# Substitutions in a minibinder against an acyl dehydratase

The target was an acyl dehydratase from Actinomycetes.

Target sequence: MRREFSQIGIGDEIEEQSHRPTQVQLFRYSAVTWNSHRIHYDRPYAEKEGYPDVLVQSHLHGAFLTKLCTDWMGEDGRLVRLALRVRRFAVPGDVLVCRGTVVDKAVVDGEGRVTLRLEEVRSDGEVCAPGEAVVAFPLAET

Starting binder sequence: MKVKHVQKSPFKDKDNPPIFYLKVGDDIYVAVVKNPKSKEEAIKALKGKTIEEIRKNFYAEKI

Modelled complex:
């Protein structure tokens, strides 16, 4: 897929993606990232802390939104910046819908830059992680 | 397939190594780089490599 800066409009909605994290996935990611916090892999511990299950890691929420952006930007795009905040927890089996809207576009340093407002939404409709990204596109020879 | 894009995770954690997101085809991998000299050096170590090459020196896992 090749996406052209000139054809991107403020208000455009990017194609949604959904993910359903699994307990095994969370366990593997704690191990790989050296994240020793028991809340992510020890259900009795998480329940004692008042949660219904182990929690999805912040960096996994970030990975889902990164995928949303890099799939949308296509072959010629470059993800310049990604920011997000996890405001609500997610647990294994939750469906997390990632979506985004173009909120700004500008020419900066000879390239087209697009600002995306991002959301990761739980199946109950609550926003789990609001975010923002900047994607750069070439201008020449389009 | 080679890593096409490397994105440093925006989350900081004093007690854990820096985390990077790697775009490989239609997949995202999470990678850990221990003791990076800089963000630029970490990106150089990852971009343009295959996951097999990366796993020789770094932890990496597909989401």
């Amino acid at each position: 897929m090749r996406r052209e800066f000139s054809q991107i409009g403020i208000g455009d909605e990017i194609e949604e993606q959904s993910h359903r994290p699994t307990q095994v996935q969370l366990f593997r990611y704690s191990a790989v990232t050296w994240n020793s916090h028991r809340i992510h892999y020890d259900r009795p511990y998480a329940e004692k802390e008042g949660y219904p299950d182990v929690l999805v890691q912040s960096h996994l929420h970030g990975a889902f939104l990164t995928k949303l952006c890099t799939d949308w930007m296509g072959e010629d795009g470059r993800l310049v910046r990604l920011a997000l905040r996890v405001r609500r927890f997610a647990v294994p089996g939750d469906v997390l819908v990632c979506r985004g809207t173009v909120v700004d576009k500008a020419v900066v340093d000879g390239e087209g830059r697009v600002t995306l407002r991002l959301e990761e939404v739980r199946s109950d409709g609550e926003v789990c992680a609001p975010g923002e990204a900047v994607v750069a596109f070439p201008l020449a020879e389009t | 397939m080679k890593v096409k894009h490397v994105q440093k995770s925006p989350f900081k954690d004093k007690d854990n190594p820096p985390i990077f997101y790697l775009k490989v085809g239609d997949d995202i991998y999470v990678a850990v780089v221990k003791n990076p000299k800089s963000k630029e050096e970490a990106i150089k170590a990852l971009k343009g490599k295959t996951i097999e090459e990366i796993r020789k020196n770094f932890y990496a896992e597909k989401i």

All structures were predicted, and each effect reflects a model's rating of the interface rather than a measurement.

## The Pro10 loop and the C-terminus

The first mutant carried P10I, in a binder loop where proline rested against the target's Leu82 and Leu84. It ranked lower than the starting design, which served as the reference, the best design so far; a substitution was carried forward only if its mutant outranked the reference. Isoleucine touched target Ala83 in place of Leu82, and the binder's neighbouring Phe11 lost target Val86. Proline's rigid ring may have held the loop in shape.

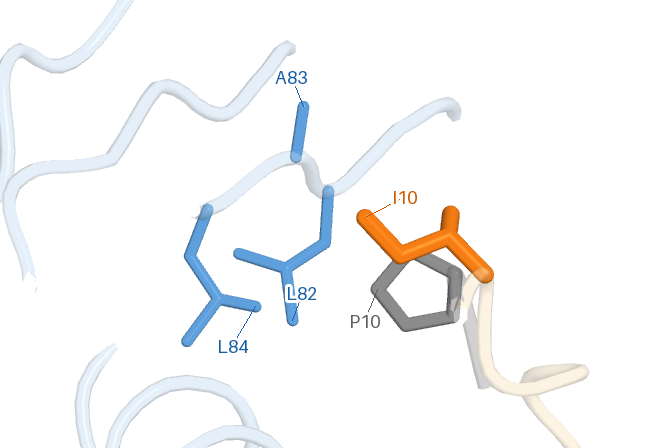
P10I beside target Leu82, Ala83 and Leu84, with the old side chain gray, the new one orange and target residues blue. Here and below, any dashes link polar atoms that lie close in one sampled model; the discussion ignores those that don't recur across predictions.

I63Y altered the binder's last residue, which lay against target Tyr29, Leu60, Ala63 and Phe64. Predicted binding was weaker. Tyrosine reached target Gln25 but gave up Phe64, suggesting that this hydrophobic patch suited an aliphatic side chain better than a large ring with a polar tip.

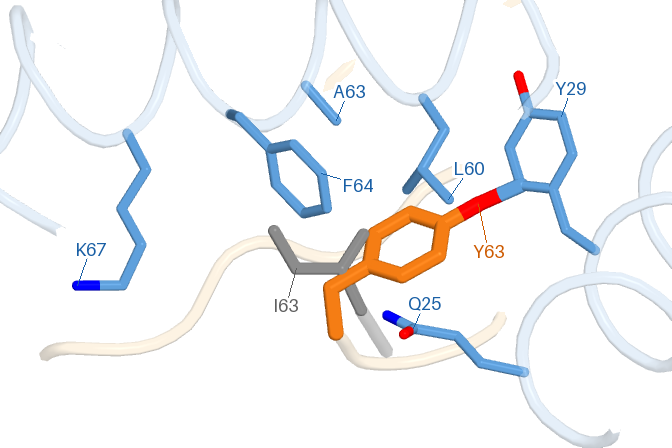
I63Y among target Gln25, Tyr29, Leu60, Ala63 and Phe64.

## The strands and their flanking loops

H5A, Q7D and Y21S were made together. On the binder's first strand, His5 touched target Leu79, and Gln7 touched Thr66 and Leu79. On its second, Tyr21 lay across target His59, Gly62, Ala63 and Thr66 and hydrogen-bonded to the His59 backbone. The combination was predicted to be severely damaging, and the binder could not be placed reliably. Removing the broad tyrosine ring was a plausible cause, although the three effects could not be separated.

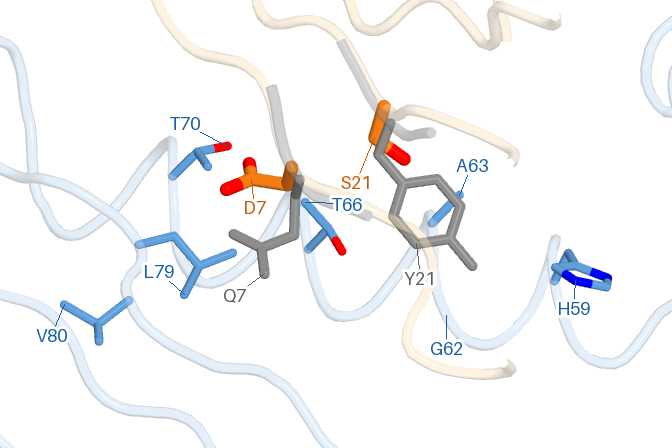
Y21S and Q7D near target His59, Gly62, Ala63, Thr66 and Leu79.

Another mutant combined H5Y and Q7Y, at the same two positions facing target Leu79, with K23N. The binder's second-strand Lys23 had touched target Thr70 and formed a salt bridge with Asp71. This mutant ranked far lower, with no dependable binding arrangement. Two bulky rings may have crowded the first strand against the target.

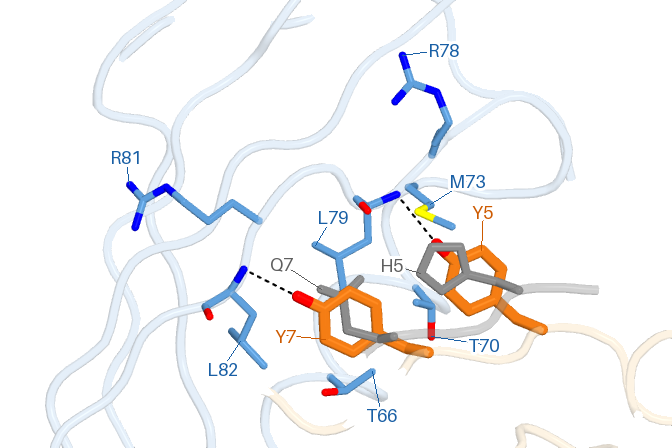
Q7Y and H5Y near target Thr66, Thr70, Met73 and Leu79.

Q7S, I19Y and Y59W changed the binder's Gln7, its second-strand Ile19, which touched target Thr33 and His59, and its loop residue Tyr59, which touched target Trp34. Predicted affinity decreased. The new tryptophan added target Val32, but serine only grazed Thr66 and Leu79, and the new tyrosine lost Thr33. Binder Pro10, Phe11 and Tyr21 each shed a contact too, suggesting a generally looser fit.

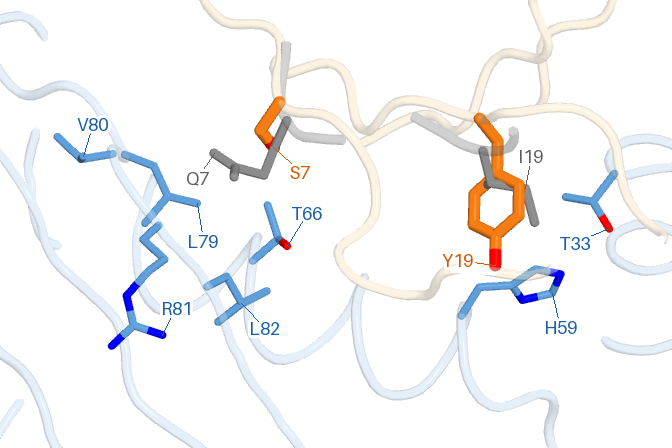
I19Y and Q7S with target Thr33, His59, Thr66 and Leu79.

Y59M, made alone, replaced the binder ring that leaned on target Trp34. It was predicted to be tolerated, ranking about level with the reference, and was not kept. Methionine settled on target Val32 instead, and binder Glu61 gained target Arg28, so the new contacts may have offset the lost one.

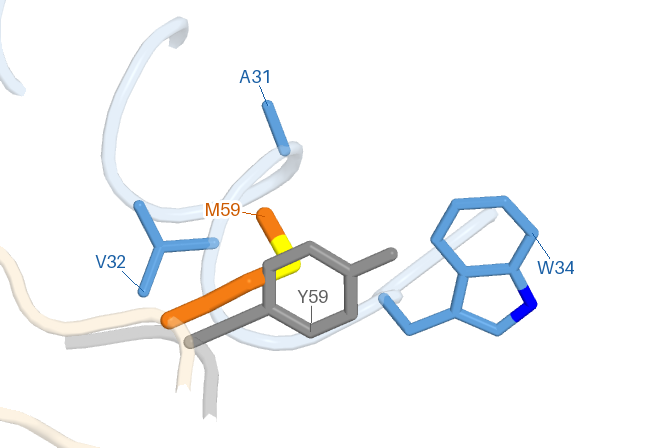
Y59M beside target Ala31, Val32 and Trp34.

H5I put a branched hydrocarbon where the binder's histidine had met target Leu79. The mutant ranked lower. Isoleucine found no consistent partner, while the adjacent binder Val6 picked up target Thr70 and Leu79. Binder Gln7, Pro10 and Tyr21 each lost a contact, as though the first strand had shifted and disturbed its neighbours.

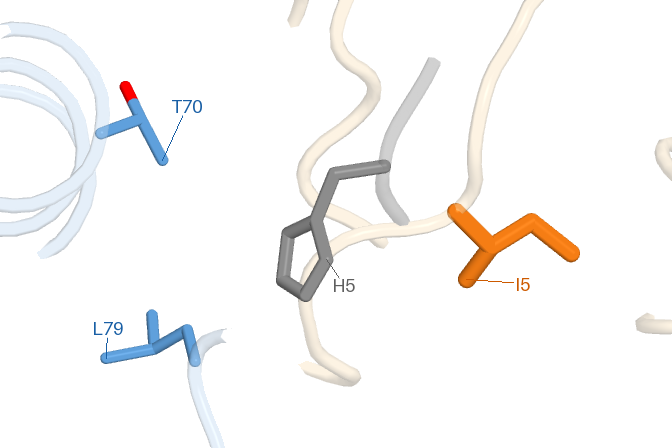
H5I near target Thr70 and Leu79.

K4I, N16E and K23M came together. The binder's first-strand Lys4 had only brushed target Glu75, and its loop residue Asn16 had skimmed Thr33, Trp34 and Asn35. Binder Lys23 had engaged target Thr70 and Asp71. Predicted binding was stronger, and this mutant became the reference.

Binder Ile4 now packed against target Glu75 and Met23 against Thr66 and Lys67, while Glu16 stayed peripheral. Binder His5 left target Leu79 for Thr70, Glu75 and a hydrogen bond to the Gly74 backbone. Nonpolar packing and the repositioned histidine probably outweighed the lost salt bridge, but no single substitution could be credited.

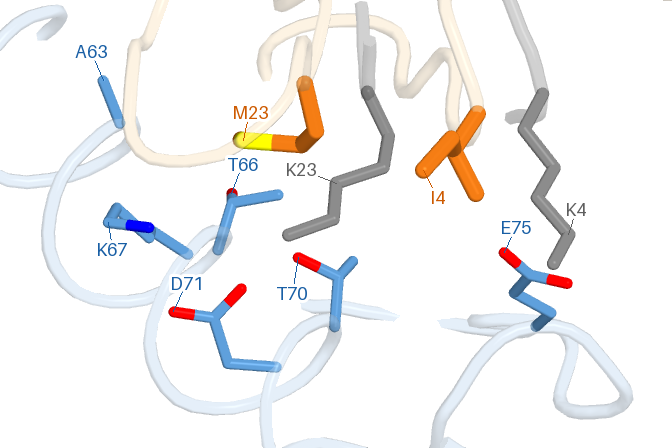
K23M and K4I with target Thr66, Lys67, Thr70, Asp71 and Glu75.

Q7H exchanged the binder glutamine lying against target Thr66 and Leu79 for a ring. Predicted affinity decreased sharply. Histidine kept both partners and added target Leu82, while binder Glu61 lost its packing against target Arg28. These contacts did not readily explain so large an effect.

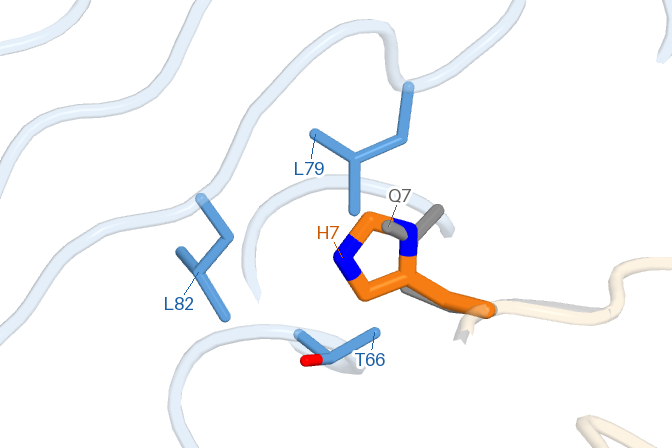
Q7H beside target Thr66, Leu79 and Leu82.

## The fourth strand and target Arg28

E61D shortened an acidic side chain on the binder's fourth strand. In the reference, Glu61 touched target Arg28 and Val32 and formed a salt bridge with the arginine. The substitution was predicted to be highly advantageous and joined the previous three in a new reference. Aspartate preserved the salt bridge and the Val32 contact, and the backbone of binder Lys62 gained a hydrogen bond to Arg28. Being one methylene shorter, it probably drew the arginine within reach of the strand.

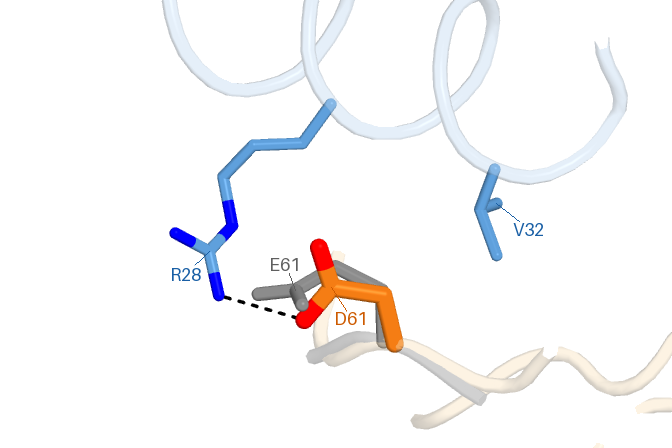
E61D facing target Arg28 and Val32.

## The centre of the sheet and the helix opposite

Q7L, Y21S and I28K spanned three binder strands. Gln7 had touched target Thr66 and Leu79, and Ile28 target Ala63 and Lys67, while Tyr21 now hydrogen-bonded to the backbones of both His59 and Ala63. The mutant ranked far lower, and its position on the target was uncertain. Losing the ring while adding a charge nearby may have spoiled the packing against the helix.

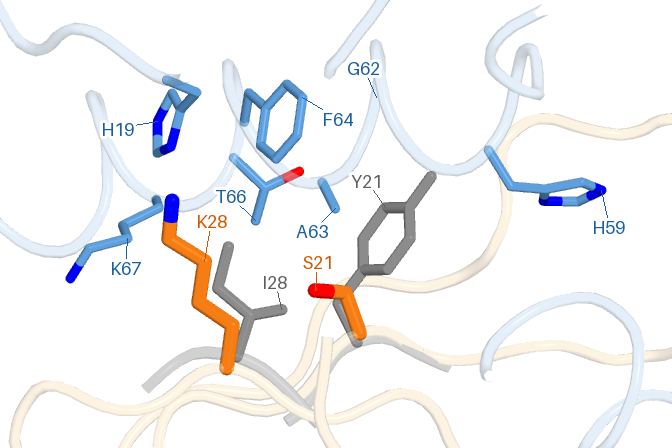
Y21S and I28K, laid onto the reference's pose, near target His59, Ala63, Thr66 and Lys67.

I19V, Y21E and D61E trimmed the binder residue on target Thr33 and His59, made the helix-facing tyrosine acidic, and restored glutamate opposite target Arg28. Together they were expected to reduce affinity greatly. No trustworthy complex emerged. The reversal at position 61 undid an earlier gain, and burying a carboxylate at position 21 probably added to the cost.

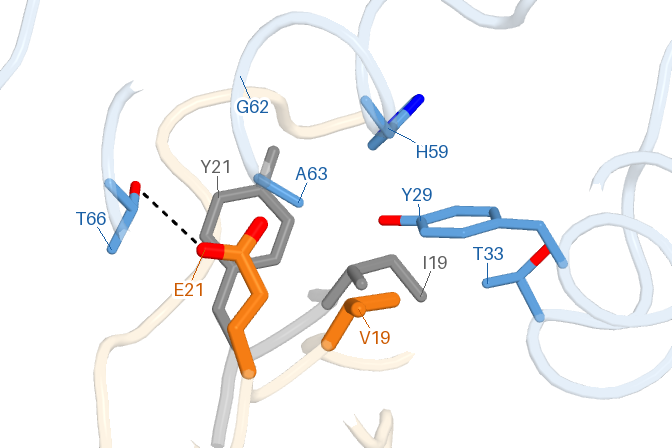
Y21E and I19V near target Thr33, His59, Gly62, Ala63 and Thr66.

I28V removed a single carbon from the binder's third-strand contact with target Ala63 and Lys67. Predicted binding was much weaker. Valine reached only Lys67, and the hydrogen bond from binder Lys62 to target Arg28 also disappeared. Because alanine protrudes so little from a helix, isoleucine's extra reach may have been needed to meet it.

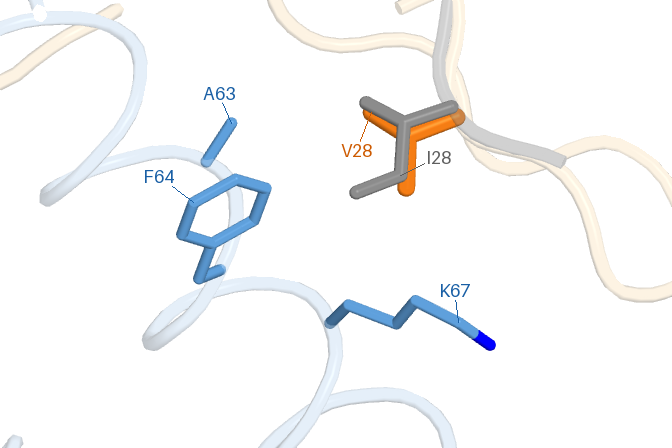
I28V beside target Ala63, Phe64 and Lys67.

Y21F, M23D and I28L changed three binder residues facing that helix, removing the hydroxyl of Tyr21, reshaping Ile28, and placing a charge where Met23 touched target Thr66, Lys67 and Thr70. Predicted affinity fell steeply. Phenylalanine made neither hydrogen bond to the target backbone, aspartate kept only Thr70, and leucine traded Ala63 for Thr66. Binder His5 also lost target Thr70, Gly74 and Glu75. Any of these losses could have contributed.

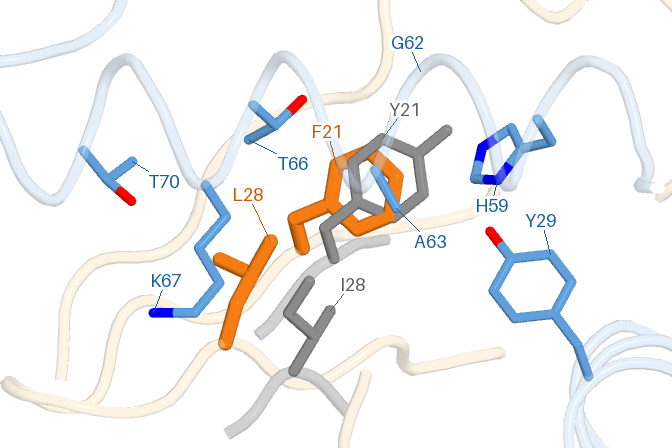
Y21F and I28L against target His59, Ala63, Thr66 and Lys67.

H5L, S9T and Y21L replaced three hydrogen-bonding binder residues: His5 had bonded to target Gly74, the loop residue Ser9 to His59, and Tyr21 to His59 and Ala63. The set was predicted to be very damaging and left the binding mode unresolved. Leucine side chains cannot form hydrogen bonds, which may account for part of the effect.

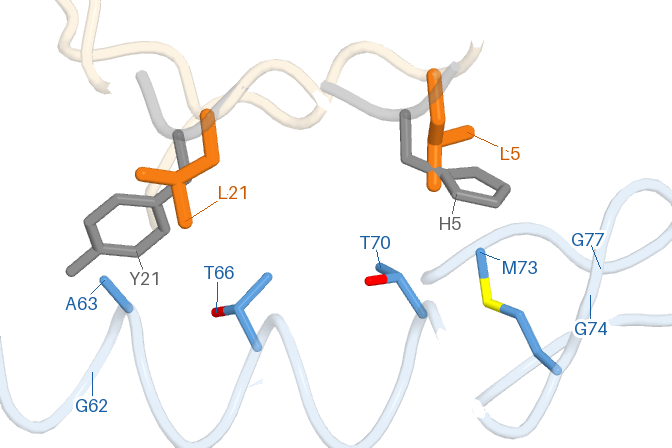
Y21L and H5L near target Gly62, Ala63, Thr70, Met73 and Gly74.

## The rim of the interface

I63L rearranged the branching of the binder's terminal side chain, which in this reference touched target Tyr29 and Leu60. Predicted affinity was essentially unchanged, and isoleucine was retained. Leucine kept both contacts and its backbone hydrogen-bonded to target Gln25, consistent with a patch that accepted either aliphatic shape.

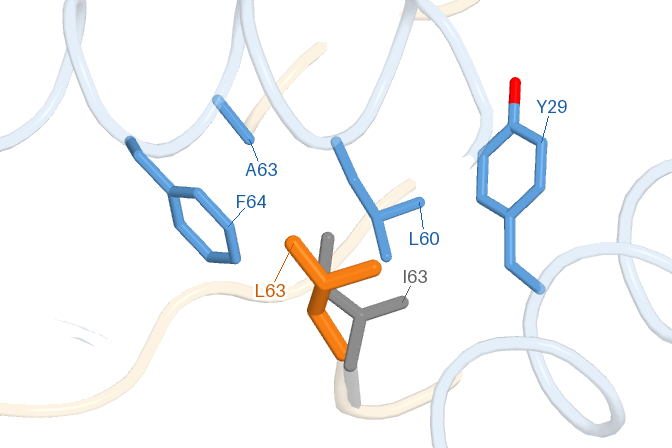
I63L among target Tyr29, Leu60, Ala63 and Phe64.

P10I was made again, now in the current reference, where binder Pro10 still rested on target Leu82 and Leu84. It ranked far lower. Isoleucine kept both and added Ala83, but binder Tyr21 lost its hydrogen bond to target Ala63. As before, replacing proline appeared to disturb contacts beyond its own.

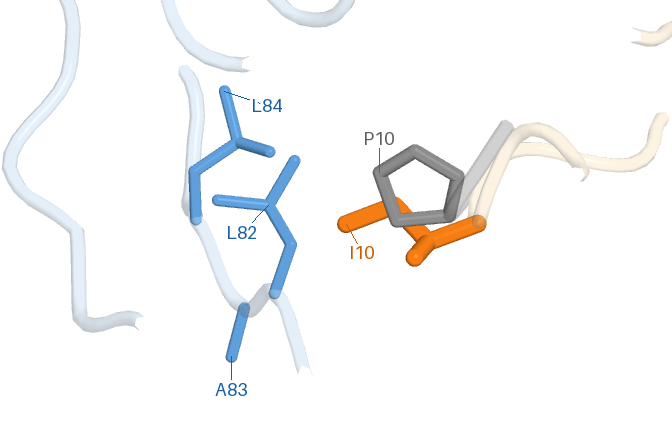
P10I with target Leu82, Ala83 and Leu84.

F11Y, E16I and D61N altered the binder ring on target Ser58, His59 and Leu84, a loop residue that grazed Asn35 and His59, and the acid paired with Arg28. A large reduction in affinity was expected. Tyrosine kept the ring's partners and isoleucine touched target Asn35, but neutral asparagine replaced the salt bridge with a hydrogen bond to the Arg28 backbone. The missing charge was a likely contributor, though binder Pro10 and Tyr21 also lost interactions.

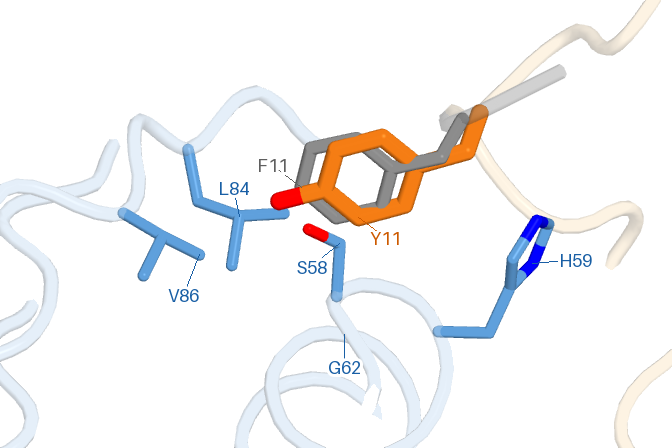
F11Y beside target Ser58, His59, Leu84 and Val86.

H5T was combined with A60L and K62W on the fourth strand. Binder His5 had touched target Thr70, Met73 and Glu75 and bonded to Gly74. Binder Ala60 had scarcely reached target Val32, and the Lys62 backbone had bonded to target Arg28. Predicted binding was far weaker, with no reliable placement. Threonine may have been too short to replace histidine, or the added bulk may have displaced the fourth strand.

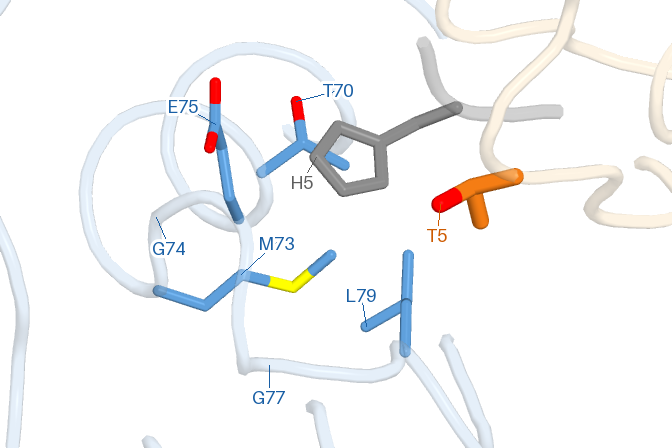
H5T near target Thr70, Met73, Gly74 and Glu75.

## The interface as a whole

The best design carried K4I, N16E, K23M and E61D. It ranked far higher than the start, and its interface was predicted with confidence.

Final binder sequence: MKVIHVQKSPFKDKDEPPIFYLMVGDDIYVAVVKNPKSKEEAIKALKGKTIEEIRKNFYADKI

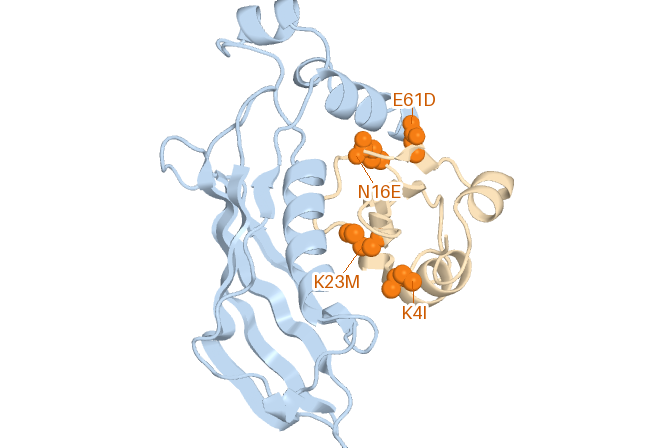
The final complex, with the target pale blue, the binder pale orange and side chains that differ from the start as orange spheres.

The predictions favored a binder that covered the target helix from His59 to Thr70 with closely fitting, uncharged side chains: a hydrogen-bonding tyrosine at position 21, isoleucines at 19 and 28, and methionine at 23. Of these, only position 28 was tested alone. Opposite target Arg28, they favored a short acid, aspartate, at binder position 61. Along the binder's first strand and loop, they favored histidine at 5, glutamine at 7 and proline at 10, with Phe11 packed alongside. Methionine at 59 and leucine at 63 were tolerated.

The predictions disfavored isoleucine at binder positions 5 and 10, histidine at 7, valine at 28 and tyrosine at 63, along with every combination that replaced Tyr21. An extra local contact was not enough to raise predicted affinity when a hydrogen bond elsewhere gave way.